# Fitting a Helical Minibinder to a BrnT Toxin

How does a helix lie against a surface made of strands and loops? Its side chains must cover greasy patches without crowding them, and make up for the water they displace from polar groups. That was the problem facing a 63-residue minibinder against a BrnT family toxin from a Hyphomicrobiales bacterium. All structures and changes in binding here came from computation, not experiment.

The target: MMPKPRQAYTLVEEAGFAEFEWHEAKRSRNWNVHQLDFEDVKDIFLRPHVCAPSIRGKEQRWSAVGLLDGVEVTVIFTMRGERCRLISARRARHDERRTYHEAVRHRSTEGKN

The starting binder: QIIRVYRYLIRLLVNQLEANGLEELADDLLKKAFSLSKSGGSREEFEDLIQRFFDEFYEKIKQ

A model of the two together, with the target as the first chain:
């Protein structure tokens, strides 16, 4: 049978997004469910993170795994023009944490470009 | 910077295509991105390129 599609994460030192947006109802729900606030979560993009196109649906969505206050988080986002629209954020799963740490371990000694 | 963001997304997509055995699509994306960069492509042109190849990727993996 055909192999399952795979998420191929790429290490990125920083994304350079100038602006972020989100729906406030989704921000509130994300806080209530995951105890992660989009206002804080956006900061993972300023530090080394791993990112890939999402393979979960047909909409243009991207998945990032990064560190927020010592905790690995997974963020789903899309682009609205130049704005990064945050869709959801949760604690990273075990395999996502492993991917993140392996990628960061192999990078140069500096934390950003 | 606008160009940096588009390079970032294109790199993610190229890597994803290659990892899933879609090397011809990855090469095509790289060539088109280089051509746009060389000609001074607009933000909209880069966005359309990314959307098109994302859609092609999805079509290839959904079966």
């Amino acid at each position: 049978m055909m192999p399952k599609p795979r998420q191929a994460y790429t290490l990125v030192e920083e994304a350079g997004f100038a602006e972020f947006e989100w729906h406030e109802a989704k921000r509130s729900r994300n806080w209530n469910v995951h105890q992660l606030d989009f206002e804080d979560v956006k900061d993972i993009f300023l530090r080394p993170h791993v990112c890939a196109p999402s393979i979960r649906g047909k909409e243009q969505r991207w998945s990032a795994v990064g560190l927020l206050d010592g905790v690995e988080v997974t963020v789903i986002f899309t682009m609205r023009g130049e704005r990064c629209r945050l869709i959801s954020a949760r604690r990273a799963r075990h395999d996502e944490r492993r991917t993140y740490h392996e990628a960061v371990r192999h990078r140069s000694t500096e934390g950003k470009n | 910077q606008i160009i940096r963001v588009y390079r970032y997304l294109i790199r993610l997509l190229v890597n994803q295509l290659e990892a899933n055995g879609l090397e011809e699509l990855a090469d095509d994306l790289l060539k088109k991105a280089f051509s746009l960069s060389k000609s001074g492509g607009s933000r909209e042109e880069f966005e359309d390129l990314i959307q098109r190849f994302f859609d092609e990727f999805y079509e290839k993996i959904k079966q």

Each design was compared with the parent, the best binder up to that point. Edits always refer to binder residues.

## Helix 1 and the target's strands

The first design combined R4K and L12V. Arg4 had formed a salt bridge with target Glu14, and Leu12 had rested on target Thr10, Cys51 and Trp62. The pair scored far above the start and became the parent. Lys4 hardly reached Glu14, while Val12 kept leucine's partners and added target Ala52 and Pro53. Perhaps the shorter side chain let the helix settle closer, though neither edit was tried alone.

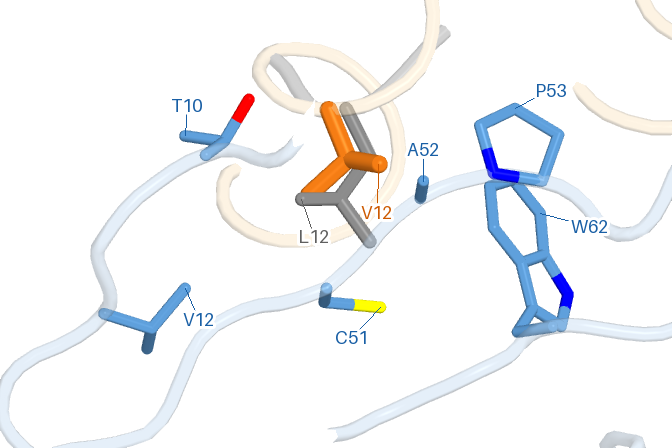
L12V near target Cys51, Ala52 and Trp62, with the old side chain gray, the new one orange and the target blue. Each close-up shows one of several predicted models, with close polar atoms joined by dashes; only those that persist from model to model count as bonds in the text.

Next came V12T, N15D, Q16A and I50V. Val12 sat on those strands, Asn15 hydrogen-bonded to target Thr10, Gln16 bonded to the backbone of target Arg6 and Ala8, and Ile50 touched target Trp62. Predicted binding was about the same, so the parent stayed. Ala16 lost its hydrogen bonds, but Asp15 and Val50 kept their partners, and threonine, shaped like valine, preserved much of the packing.

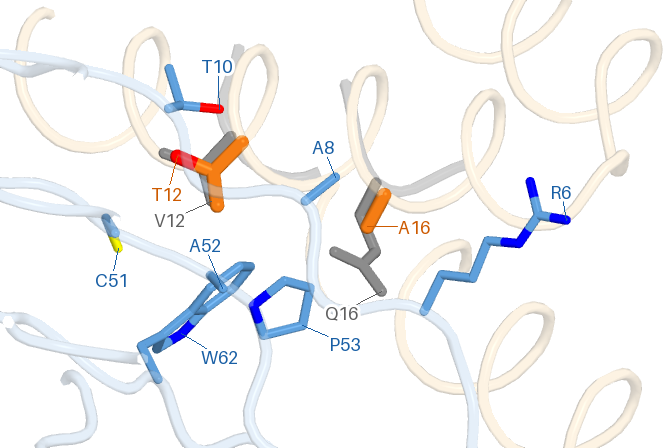
V12T and Q16A with target Arg6, Ala8, Cys51 and Trp62.

Another design carried I2S, V5A, Y8N and E47Y. On the target, Ile2 had touched Glu82, Val5 Gly16 and Phe17, and Tyr8 Val12, Ala15, His49 and Cys51; Glu47 had grazed Gly81 and Glu82. It ranked higher and was carried forward. Asn8 now bonded to the backbone of target Glu14 and Ala15, and Tyr47 engaged target Gln60. Smaller residues may have suited this loop, but the credit could not be divided.

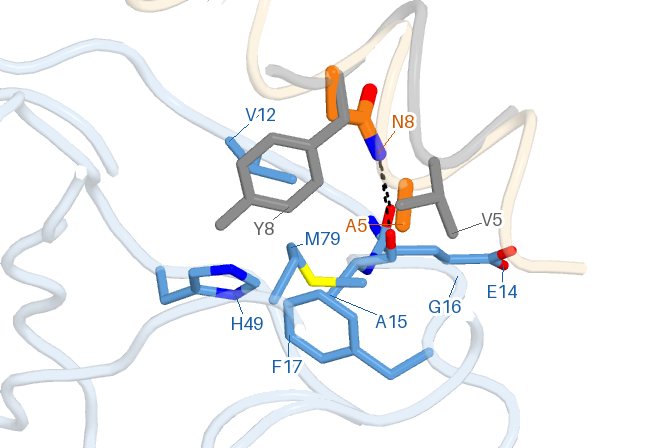
Y8N and V5A near target Glu14, Ala15, Phe17 and His49.

N8D and E59D then replaced that backbone-bonding asparagine and a glutamate that brushed target Lys58. The ranking barely moved, and neither was kept. Asp8 lost the hydrogen bonds while Asp59 gained a salt bridge to Lys58, possibly an even trade.

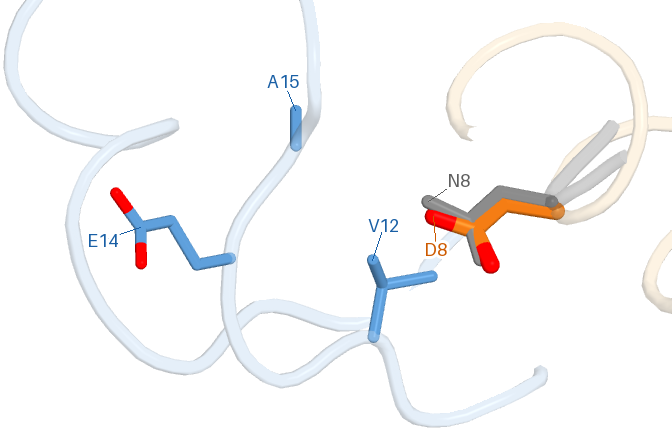
N8D beside target Val12, Glu14 and Ala15.

V12F, A19G, N20L and R43K followed. Val12 lay against the strands, Ala19 skimmed target Arg6 and Ala8, Asn20 bonded to the Arg6 backbone, and Arg43 paired with target Glu82. This design scored far below the parent and was dropped. No reliable pose emerged. Phenylalanine may have overfilled valine's site, although glycine can also destabilize a helix.

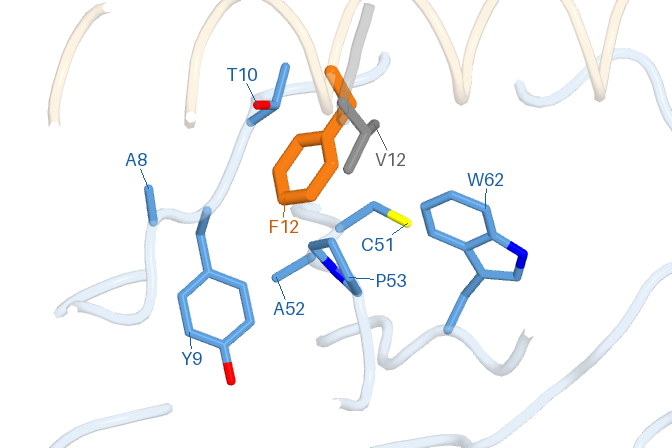
V12F, laid onto the parent's pose, among target Thr10, Cys51 and Trp62.

## The loops on either side

N15L and A19L put leucines in place of the hydrogen bond to target Thr10 and the light touch on target Arg6 and Ala8. Predicted binding was weaker, and the parent stood. Both leucines packed against the target, but that apparently did not repay the lost bond at this polar edge.

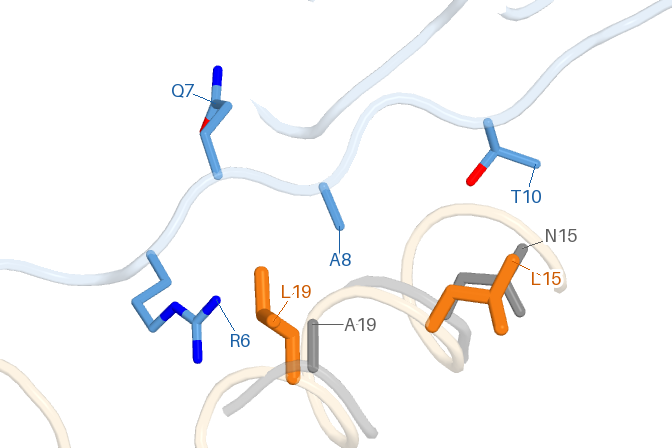
A19L and N15L along target Arg6, Gln7, Ala8 and Thr10.

On helix 3, F57S and E59D changed a ring lying on target Ile55 and the glutamate near target Lys58. The design ranked lower and was discarded. Neither new residue held a steady contact. E59D had already appeared without net harm, making the lost hydrophobic cover the likelier cause.

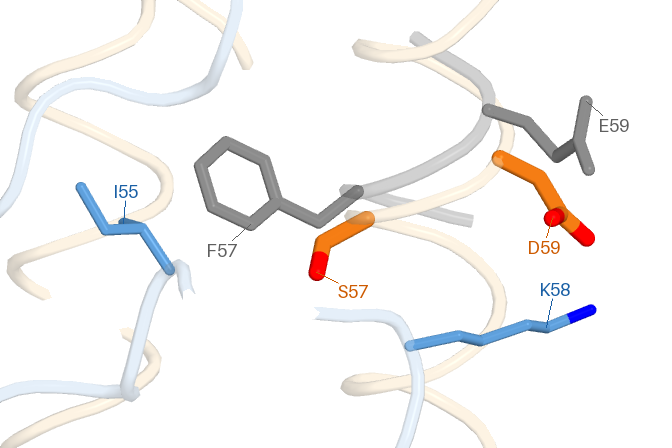
F57S and E59D with target Ile55 and Lys58.

Q63N shortened the final residue, which only grazed target Met2. It was predicted to be harmless but was not adopted. Asn63 had no steady partner, suggesting that this end contributed little.

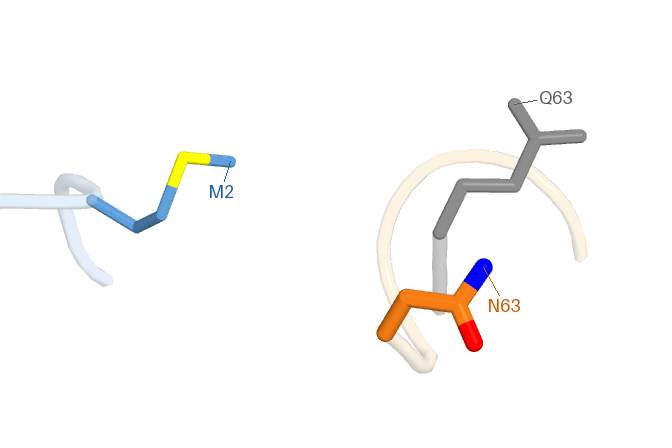
Q63N near target Met2.

Then came N15Q, A19M, N20T and E59R. Asn15 bonded to target Thr10, Asn20 held target Pro5 and Arg6, and Ala19 and Glu59 were marginal. The set was predicted to diminish binding and was left behind. Gln15 kept its bond and Met19 reached target Ala8, but Thr20 lost hold of the loop, one plausible cost. Arg59 found no partner.

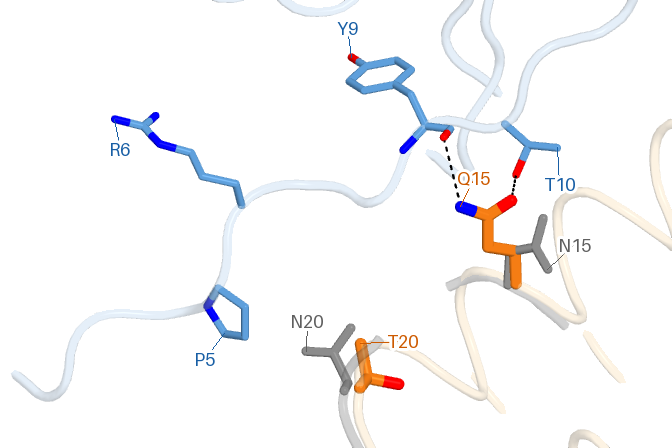
N15Q and N20T with target Pro5, Arg6, Tyr9 and Thr10.

Q16R altered the glutamine that bonded to the backbone of target Arg6 and Ala8. It scored below the parent, which remained. Arg16 bonded to the backbone of Arg6 and target Pro53 instead. Its bulk or positive charge may have been unwelcome beside Arg6.

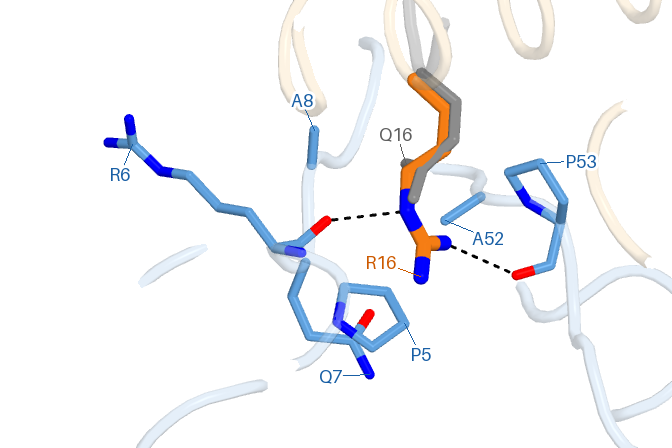
Q16R among target Arg6, Gln7, Ala8 and Pro53.

Q1S and D55S replaced a glutamine with no steady contact and an aspartate barely reaching target Lys58. Predicted binding was stronger, giving a new parent. Ser1 merely brushed target Gly16, but Ser55 bonded to the Lys58 backbone, and binder Phe54 gained packing on that loop. A small, neutral side chain at 55 may have allowed a closer approach, though the edits were not separated.

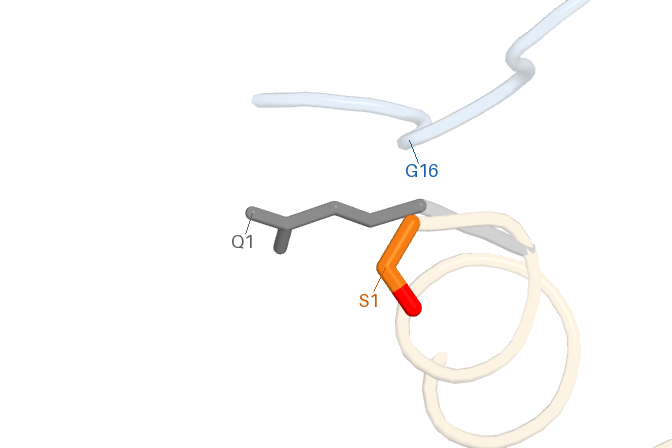
Q1S beside target Gly16.

## Around target Trp62 and Pro53

K4W, Q16V, I50K and K60I arrived together. Lys4 paired with target Glu14, Gln16 bonded to target Arg6, Gln7 and Ala8, Ile50 lay on target Gln60 and Trp62, and Lys60 was free. The design ranked far lower and was rejected. The salt bridge and Gln16's hydrogen bonds disappeared, and Lys50 brought charge against Trp62. Several of these changes could have contributed.

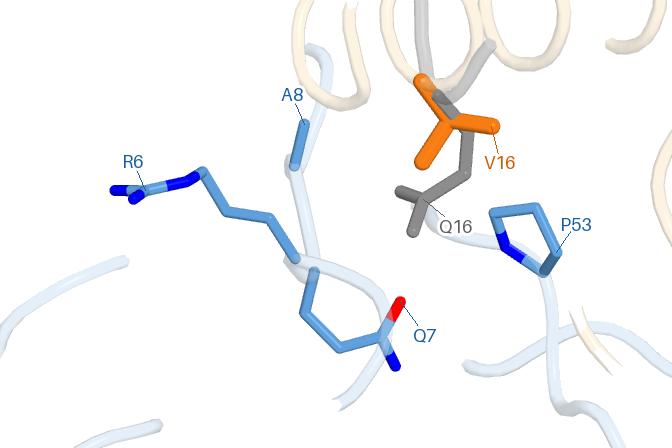
Q16V with target Arg6, Gln7, Ala8 and Pro53.

L9T changed only the leucine nestled against target Trp62, Phe77 and Met79. It was predicted to be very harmful and was not kept. The complex could no longer be modelled with confidence. Threonine was probably too short and polar for this oily patch.

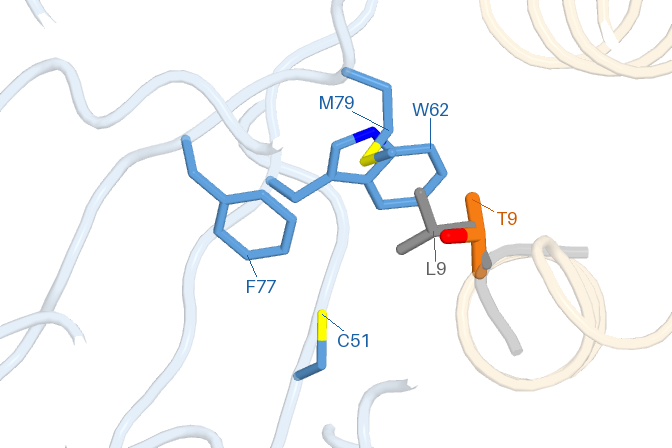
L9T, laid onto the parent's pose, near target Trp62, Phe77 and Met79.

Q16A and A19L revisited the hydrogen-bonding glutamine and the alanine skimming the same target loop. They scored level with the parent, which stayed. Ala16 touched only target Pro53, while Leu19 covered target Arg6, Gln7 and Ala8. That packing may have compensated, although Q16A had been tolerated earlier without it.

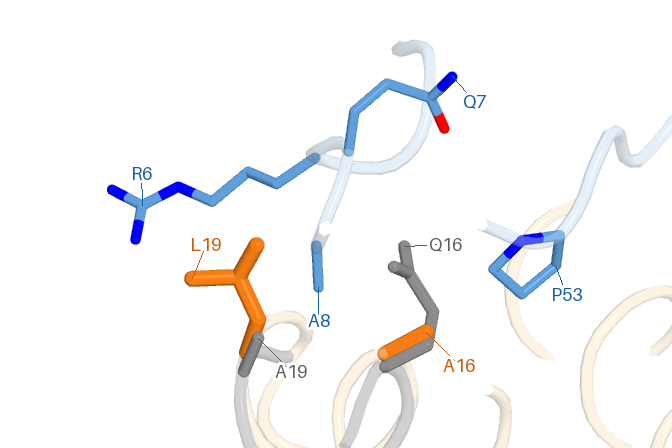
Q16A and A19L against target Arg6, Gln7, Ala8 and Pro53.

N15D, now alone, put a charge on the partner of target Thr10. Predicted binding was essentially unchanged, and asparagine was retained. Aspartate kept the hydrogen bond, presumably because it also accepts one from a hydroxyl.

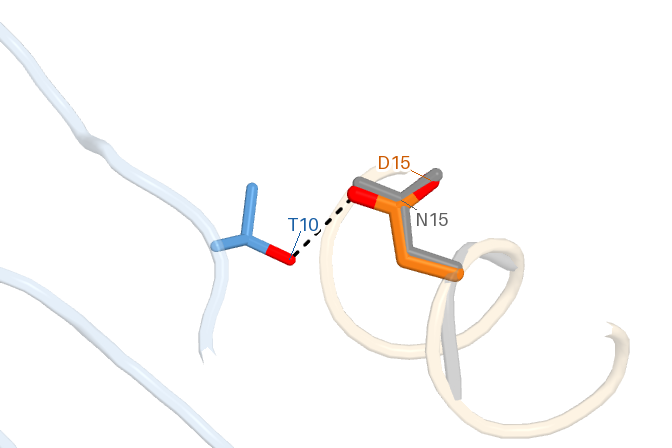
N15D beside target Thr10.

## Target Glu82 and the rim

R43A trimmed an arginine that leaned on target Glu82. It was predicted to boost binding and entered the parent. Ala43 scarcely touched the target, but binder Ser2 gained hydrogen bonds to Glu82. The arginine may have been in the way.

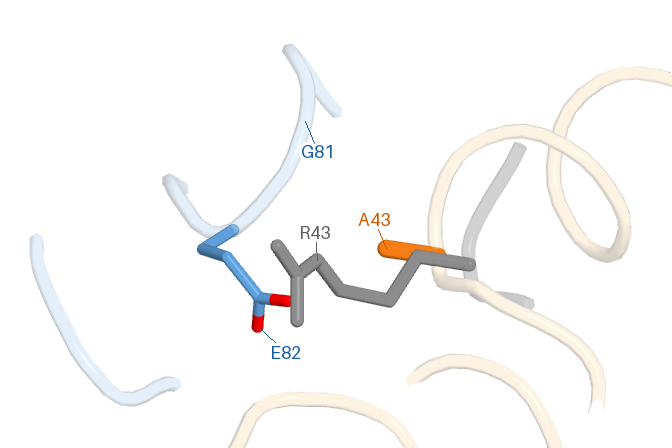
R43A near target Gly81 and Glu82.

S2L and Y47L replaced that serine and the tyrosine lying on target Gln60 and Met79. The design ranked lower, so the parent held. Leu2 only packed on Glu82, and Leu47 kept Met79 but lost Gln60. Either loss, hydrogen bonds or ring packing, could explain it.

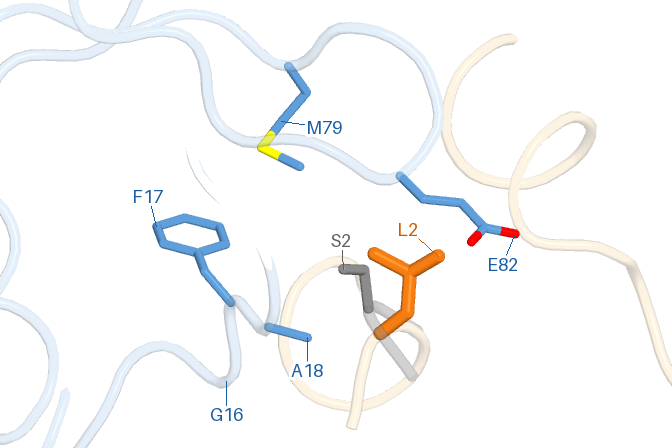
S2L with target Gly16, Phe17, Met79 and Glu82.

K60R and K62S changed one lysine that grazed target Met2 and another with no steady partner. The prediction was indifferent, and neither was adopted. Both new residues stayed clear of the target, probably facing solvent.

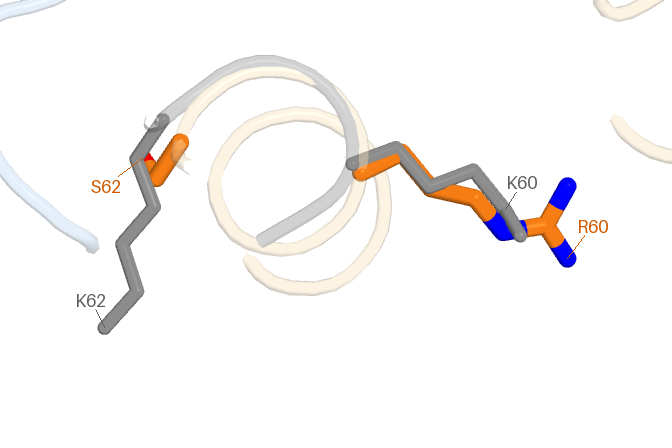
K60R and K62S, with no target residue close enough to draw.

N15D and E59D altered the partners of target Thr10 and Lys58. The design ranked alongside the parent, which was kept. The hydrogen bond and salt bridge both survived, likely explaining the tie.

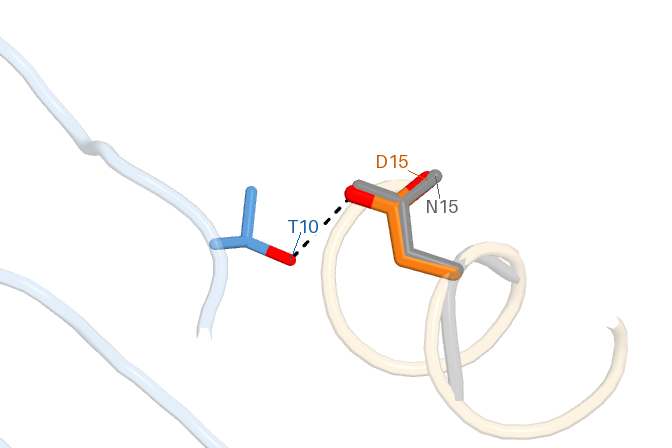
N15D next to target Thr10.

## The whole interface

The best design was the one made by R43A, which also carried Q1S, I2S, R4K, V5A, Y8N, L12V, E47Y and D55S. It scored far above the start, with a confidently predicted interface.

Its sequence: SSIKAYRNLIRVLVNQLEANGLEELADDLLKKAFSLSKSGGSAEEFYDLIQRFFSEFYEKIKQ

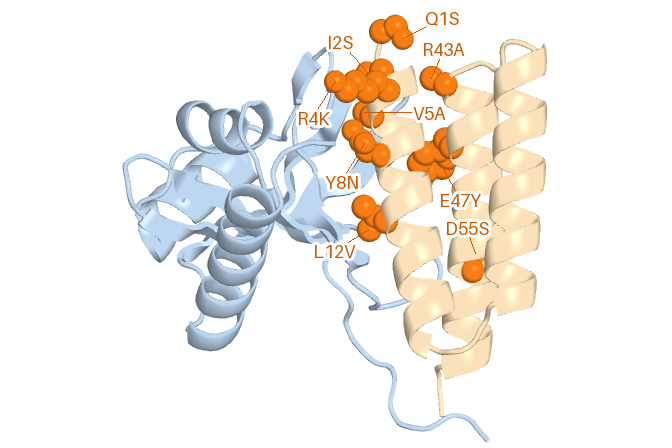
The final complex, target pale blue and binder pale orange, with side chains that differ from the start as orange spheres.

What did this target want? The predictions favored a hydrophobic center, with binder Leu9 on target Trp62, Phe77 and Met79, a compact Val12 over target Cys51 and Ala52, and Ile50 and Phe54 also on Trp62. Aromatic residues at binder positions 47 and 57 covered target Gln60 and Ile55.

Around that center, they favored modest polar side chains: serine at binder positions 2 and 55, asparagine at 8 and 20, and asparagine or aspartate at 15. Position 16 accepted glutamine or alanine, and 43 ranked higher as alanine than as arginine.

They argued most directly against threonine at 9 and arginine at 16. Less certainly, since other edits came along, they disfavored a large ring at 12, charge at 50, losing the ring at 57, and trading the rim's hydrogen bonds at 2, 15 and 20 for grease.